Interviewer: The target is a putative stress protein, General stress protein 26, from Cyclobacteriaceae: MLFHEQESLSEIFHSVRHELHRGALDHKHPFRYIALATQTEEDLDLRYVVLREVDDDLNFYIFSDSRTRKVFHANTNPKVAVLLYHPNKKIQIRVKGQATVHQRDDLSTKMWTRVQGDGKKAYNPRVAPGSRIAHPEEAHQWPETMDDENFTVIKISPNHIDALQLNAQEHLRVEFSKNNDDWEMNWIAP

The starting nanobody, numbered sequentially along its chain, is: QVQLQESGGGLEQPGGSLRLSCATSGVLDNFQRIGWYRQAPGKQRELVATFVGKSMAVYADFVEGRFTISRDNAKNTVYLQMNGLRPEDTAVYYCHARDLLDLPLPQDQYWGQGTQVTVSS

Predicted complex (target, then binder):
Amino acid sequence: MLFHEQESLSEIFHSVRHELHRGALDHKHPFRYIALATQTEEDLDLRYVVLREVDDDLNFYIFSDSRTRKVFHANTNPKVAVLLYHPNKKIQIRVKGQATVHQRDDLSTKMWTRVQGDGKKAYNPRVAPGSRIAHPEEAHQWPETMDDENFTVIKISPNHIDALQLNAQEHLRVEFSKNNDDWEMNWIAP
Amino acid sequence: QVQLQESGGGLEQPGGSLRLSCATSGVLDNFQRIGWYRQAPGKQRELVATFVGKSMAVYADFVEGRFTISRDNAKNTVYLQMNGLRPEDTAVYYCHARDLLDLPLPQDQYWGQGTQVTVSS
């Protein structure tokens, strides 16, 4: 289990933050792949993304191609949700927050240095991701020289975290809500 | 150009203790992360413990409370106190740092040369 009922809310929040950082630091951690929900007034979409970084303020960083639906959604409506699950610790974490899109700025340029070798292919397909094609091989085309033109960083700034600890018949649930720069912490019914 | 220098490795018995040091030429508060990774023979390098920002220490699950990371900002040094050593802790231990995300530097991370820890009966 990640946390127990005898712990204070502050100790539990520390454990939740610790586990979130593990997801970015350890490529084998179950939080390495996270579910990201994005929206507009007319569309709702959900997909797995790779958790590339978590900073000291708990902002999440993911990489994307600028031509994807998730980038269009984030530019249109910044409200997003993230779902994380740890199968061994039996904990579900739900995060709500605001997304910002970073392209050809200081952050995206720095993060592009982390994309090495064949990893650059993910952001350089000649055919935009999600485009209809007649045959699969039509999407397997890359330029000789790869660059960051379509490389995008989505930064997610959390404002609400809901952690459900499964424990046989005595589940525990906590919420953390950001007010200004402070986190309010509460037990909630599972 | 940031340089990281590990020391404190050596041979120890199971259940013993070692303290590793990482002296840096940089200011500790300018790192997004600074801490320790290890690589056992034939295995991939893995996280042991790291600071994230100024306030948080993050540990791998296998540490199980046996290791403690600490820092001395005045000496620009990070430490790993290793207690309850086991044979599976045998590895080269590397200091690792990563710059703040907002810094427009071309190099994002730094590794030390490593210090050997050997635990055998």

Designer: All structures and binding effects here are computed, not measured.

Interviewer: Does proline in place of the binder's Arg98, in CDR3, improve binding?

Designer: No, predicted binding declines. Arg98 rests against target Arg114 despite their like charges, whereas proline makes no lasting contact. Binder Asp99 gains a salt bridge to target Lys110, but packing on target Leu25 and Met111 diminishes. The starting design remains the template, the best so far.

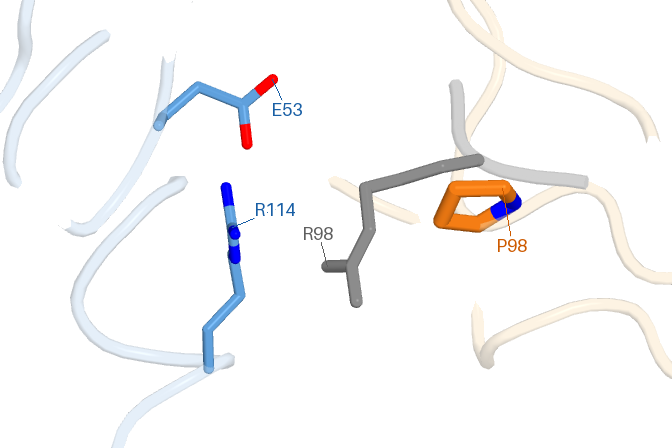
Proline in place of Arg98 near target Glu53 and Arg114, with the old side chain gray, the new orange and target residues blue. Throughout, dashed lines are the polar contacts of just the one model drawn; the text follows the consensus of the predictions, so the two can differ.

Interviewer: Should I prioritize arginine in place of Gly53 in CDR2, with lysine for Arg98 and phenylalanines for Leu101 and Leu103 in CDR3?

Designer: No, predicted binding falls sharply. Leu101 nestles against target Glu53, Tyr61 and Met111; phenylalanine keeps only Met111. Lysine loses the packing on target Arg114, and binder positions 100 and 103 lose their backbone hydrogen bonds to target Lys110. Bulky rings may unseat the loop, though no edit is isolated.

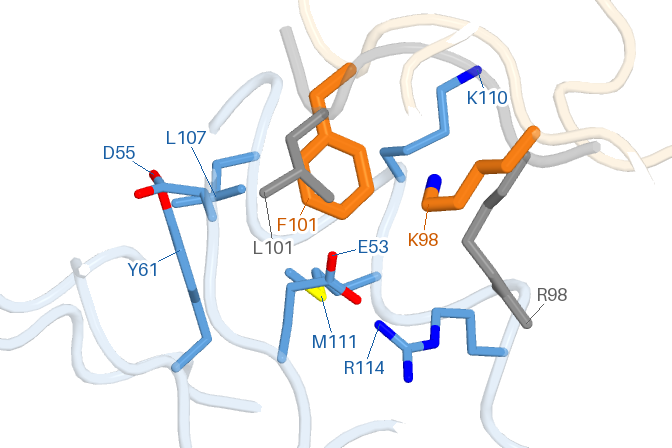
Phenylalanine for Leu101 and lysine for Arg98, with target Glu53, Tyr61, Met111 and Arg114.

Interviewer: Is it an improvement to put asparagine in place of Arg33, lysine for Val52, glycine for Met56 and glutamate for Arg98?

Designer: No, it is a large predicted step backward, with no reliable binding pose. In the template, CDR1's Arg33 forms a salt bridge with target Glu53, while CDR2's Val52 and Met56 lie against the target helix bearing His21. Removing several supports together probably costs too much.

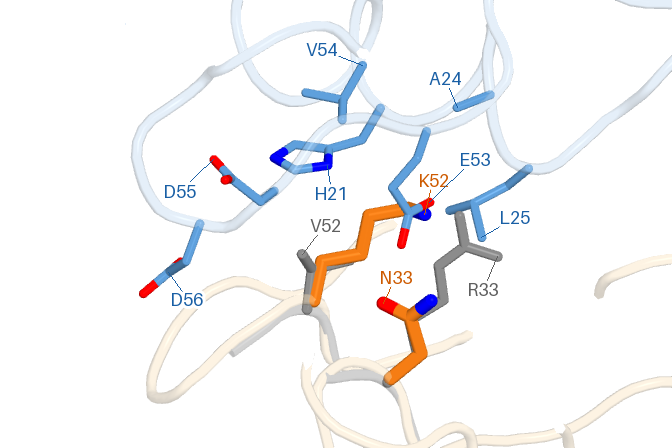
Asparagine for Arg33 and lysine for Val52, laid onto the template's pose near target His21, Leu25 and Glu53.

Interviewer: Is the binder worse with histidine in place of Leu100, in CDR3?

Designer: No, it is predicted to bind about the same. Both residues hydrogen-bond to target Lys110 through their backbone, which may explain the tolerance. The template stays.

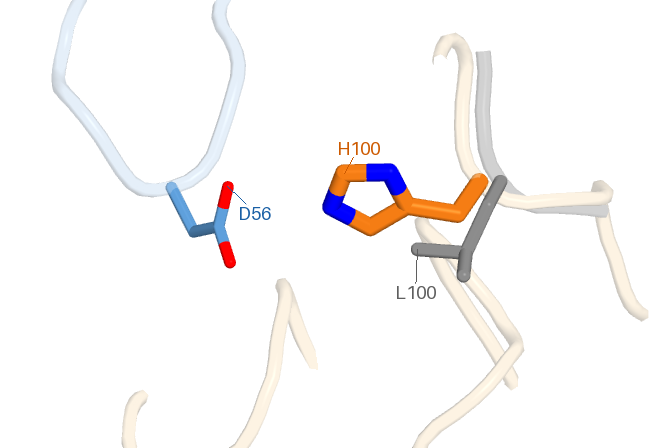
Histidine in place of Leu100, with target Asp56.

Interviewer: How does serine in place of neighboring Asp99 compare?

Designer: Predicted binding is comparable. Aspartate only grazes target Lys110; serine hydrogen-bonds to it, perhaps merely offsetting the lost charge attraction. The edit is not kept.

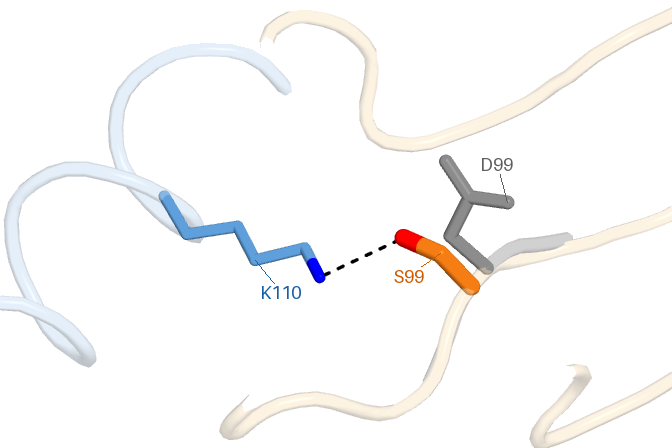
Serine in place of Asp99, with target Lys110.

Interviewer: Does binding improve with histidine in place of Gln32, methionine for Arg33, and tyrosines for Arg98 and Leu103?

Designer: No, predicted binding declines steeply, and no dependable pose emerges. Binder Gln32 ordinarily leans on target Asp55, and methionine cannot reproduce Arg33's salt bridge, but the loss cannot be assigned to one edit.

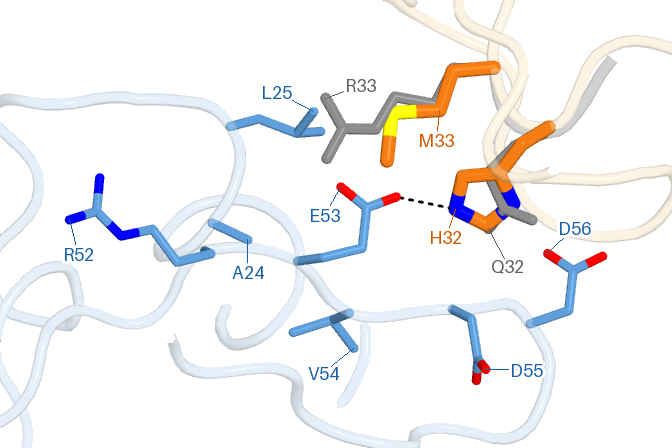
Histidine for Gln32 and methionine for Arg33, with target Leu25, Glu53 and Asp55.

Interviewer: Should I prioritize isoleucine in place of Val52, with proline for Leu105 in CDR3?

Designer: Yes, predicted binding rises. Isoleucine keeps valine's contact with target His21 and, one carbon larger, also reaches target Asp56. Leu105 only brushes target Lys110, whereas proline settles against target Thr109 and may stiffen the loop. Either edit could be responsible, and both enter the template.

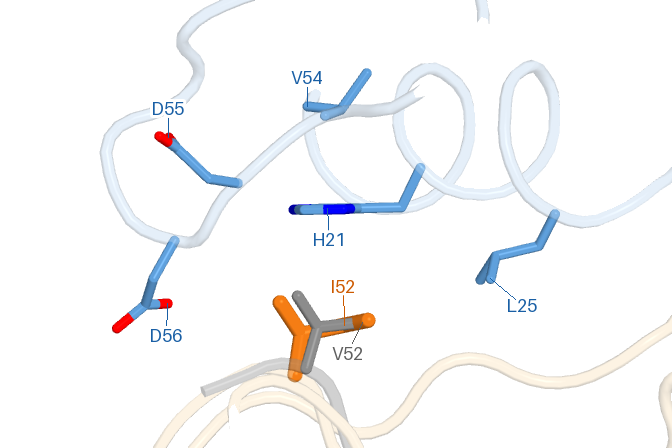
Isoleucine in place of Val52, with target His21, Leu25 and Asp56.

Interviewer: Is asparagine in place of Arg33, with glycine for Met56, an improvement on that template?

Designer: No, it is a major predicted setback. Asparagine, short and neutral, loses the salt bridge to target Glu53 and hardly reaches target Leu25. Glycine gives up methionine's packing across target His14, Arg17, His18 and His21. Binder Val58 also loses part of its hold on that helix.

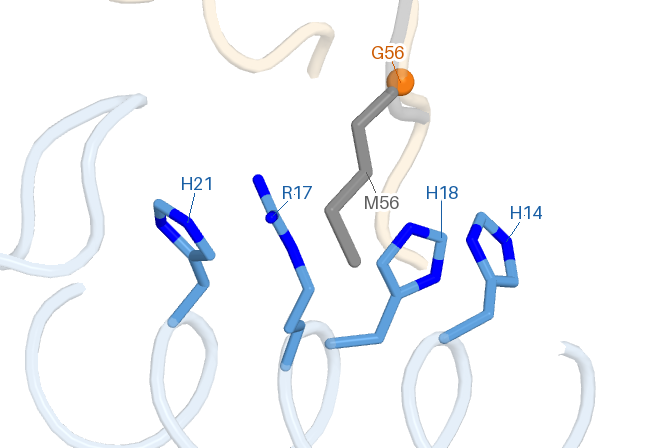
Glycine in place of Met56, with target His14, Arg17, His18 and His21.

Interviewer: Is the binder worse with glutamate in place of Gly53, in CDR2?

Designer: Yes, it is predicted to bind worse. Glycine scarcely meets the target, while glutamate adds a salt bridge to target Arg17 and hydrogen bonds to target His21 and Asp56. Yet binder Met56 loses its packing on Arg17, and Ile52 its packing on Asp56. The new contacts do not explain the decline; displaced packing or an acid crowded against Asp56 might.

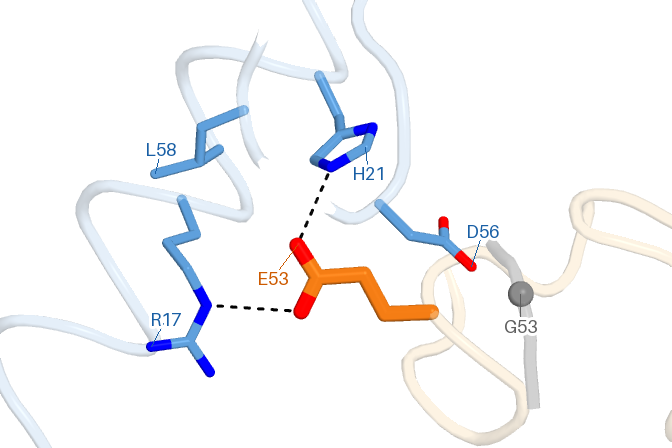
Glutamate in place of Gly53, with target Arg17, His21 and Asp56.

Interviewer: How does the binder compare with leucine in place of Gln32, isoleucine for Arg33, glutamine for Arg98 and glutamate for Leu103?

Designer: Predicted binding is far worse. Target Glu53 loses its hydrogen bond from Gln32 and its salt bridge from Arg33, gaining a hydrogen bond from Gln98. Leu32 lies against target Asp55 and Asp56, and Glu103 keeps the backbone bond to target Lys110. The missing salt bridge is a plausible cause, though not isolated.

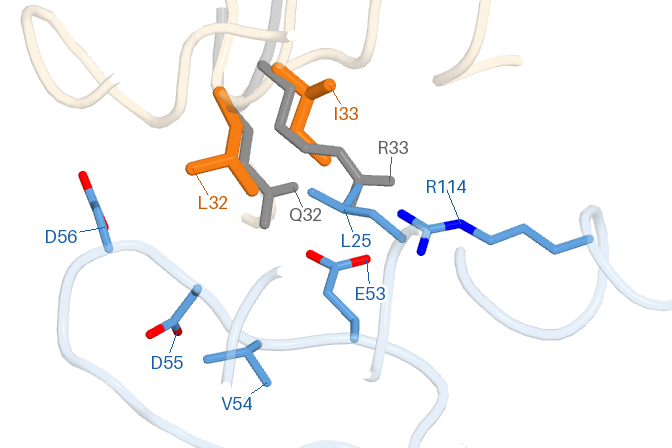
Leucine for Gln32 and isoleucine for Arg33, with target Leu25, Glu53, Asp55 and Asp56.

Interviewer: Does binding improve with leucine in place of Met56, isoleucine for Val58, arginine for Tyr59 and methionine for Leu101?

Designer: No, predicted binding drops. In CDR2, Leu56 no longer covers target His18, and Ile58 loses target Leu25, while Arg59 preserves tyrosine's backbone hydrogen bond to His18. Met101 adds contact with target Glu53, which perhaps cannot offset the poorer fit along the helix.

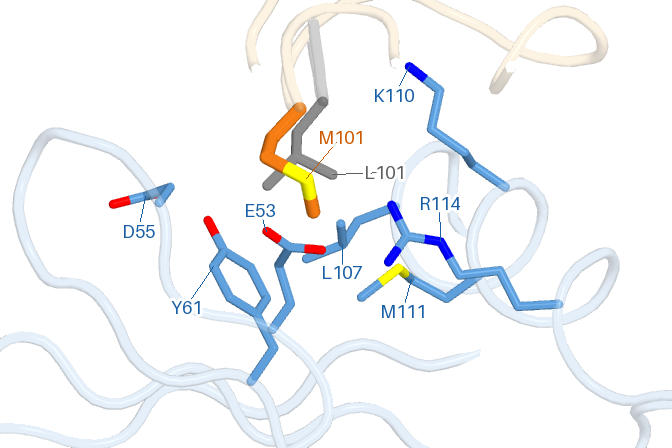
Methionine in place of Leu101, with target Glu53, Tyr61 and Met111.

Interviewer: Should I prioritize isoleucine in place of Leu103?

Designer: There is no particular reason to; predicted binding is unchanged. The hydrogen bond to target Lys110 comes from the backbone and survives the swap. The template keeps leucine.

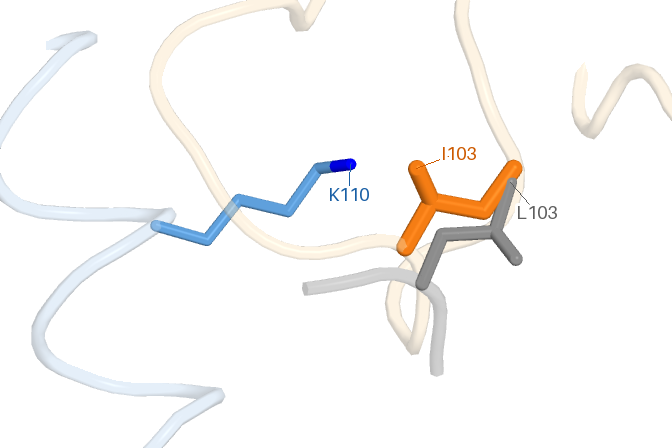
Isoleucine in place of Leu103, with target Lys110.

Interviewer: Is asparagine in place of Ile52 an improvement?

Designer: No, it is a predicted step backward. Asparagine still touches target His21 and adds hydrogen bonds to it and to the backbone of target Val54. However, it loses target Asp56, and framework Leu47 comes off target Leu25. Burying an amide means shedding water, so nonpolar packing probably serves better here.

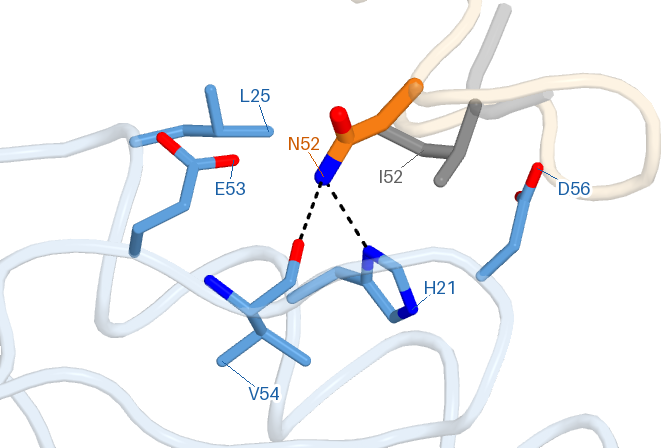
Asparagine in place of Ile52, with target His21, Val54 and Asp56.

Interviewer: Is the binder worse with phenylalanine in place of Met56?

Designer: No, it is predicted to bind better. Both side chains meet target His14, Arg17, His18 and His21, so the gain is not from new partners. A broad, rigid ring may fit these histidines and the arginine better than a flexible chain does. Phe56 joins the template.

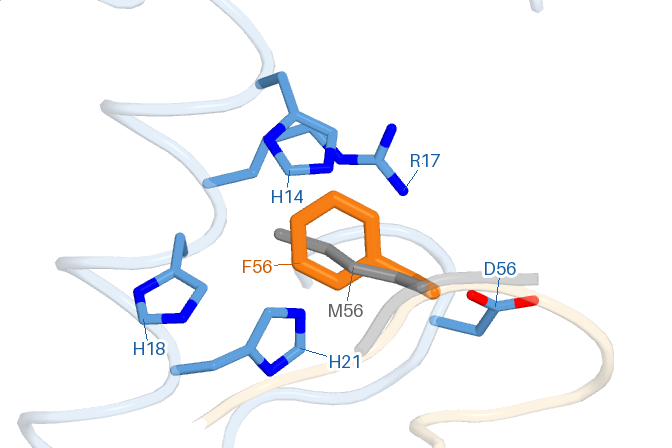
Phenylalanine in place of Met56, with target His14, Arg17, His18 and His21.

Interviewer: How does the binder compare with glycine in place of Asn30, methionine for Gln32, histidine for Leu100 and glutamate for Leu103?

Designer: It is predicted to bind better. In CDR1, position 30 makes no sustained contact either way, but Met32 packs against target Glu53 and Asp55, which glutamine only skims in this template. His100 and Glu103 retain the backbone bonds to target Lys110, and binder Pro105 gains target Asp106. Histidine alone made no difference earlier, and the other edits are not isolated. All four are carried forward.

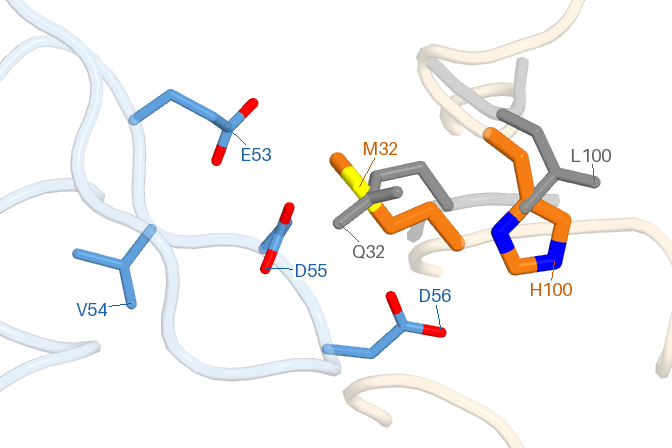
Methionine for Gln32 and histidine for Leu100, with target Glu53, Val54, Asp55 and Asp56.

Interviewer: Does binding improve with phenylalanine in place of Met32, asparagine for Arg33, phenylalanine for Tyr59 and histidine for Asp99?

Designer: No, predicted binding falls a long way. Phe32 trades target Glu53 for Asp56, and Asn33 loses the salt bridge to Glu53, although binder Arg98 forms one instead. Phe59 keeps its backbone bond, His99 makes no stable contact, and binder Pro105 leaves target Asp106 and Thr109. The template stays.

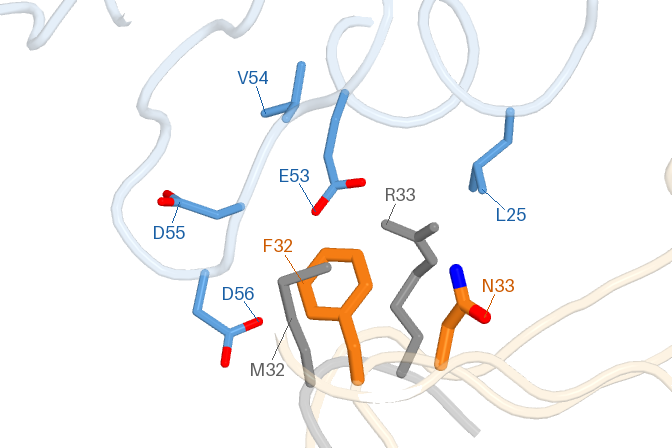
Phenylalanine for Met32 and asparagine for Arg33, with target Leu25, Glu53, Asp55 and Asp56.

Interviewer: Which design is best overall?

Designer: The template carrying Gly30, Met32, Ile52, Phe56, His100, Glu103 and Pro105, predicted to bind far better than the start, with a confidently modelled interface: QVQLQESGGGLEQPGGSLRLSCATSGVLDGFMRIGWYRQAPGKQRELVATFIGKSFAVYADFVEGRFTISRDNAKNTVYLQMNGLRPEDTAVYYCHARDHLDEPPPQDQYWGQGTQVTVSS

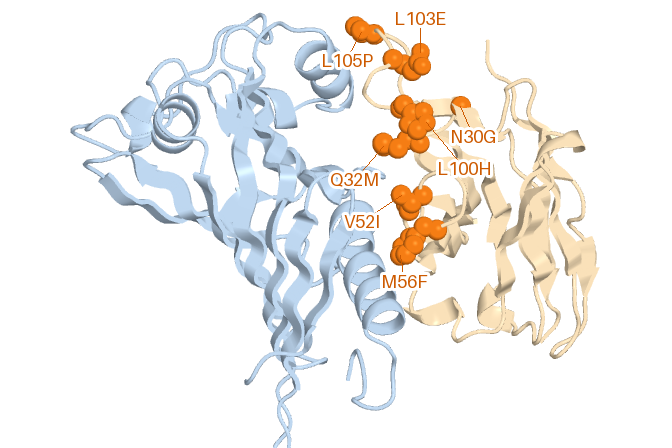
The final complex, with the target pale blue, the binder pale orange and the changed side chains as orange spheres.

Interviewer: What does this target want from a binder?

Designer: Along the target helix from His14 to Leu25, the predictions favor nonpolar packing: an aromatic ring at binder position 56, isoleucine at 52, and the existing Val58 and Leu47. Binder Asp61 adds a salt bridge to target Arg22.

At target Glu53 they favor binder Arg33, with Met32 alongside. Every variant replacing Arg33 has far weaker predicted binding, although it is never changed alone.

In CDR3, they favor keeping Arg98 against target Arg114, Asp108 paired with that same arginine, Leu101 on target Tyr61 and Met111, and Pro105 by target Thr109. Positions 100 and 103 bond to target Lys110 through their backbones and tolerate some side-chain variation.

They argue against proline at binder position 98, glutamate at 53 and asparagine at 52. Extra hydrogen bonds or salt bridges bring no predicted benefit here when existing packing is lost.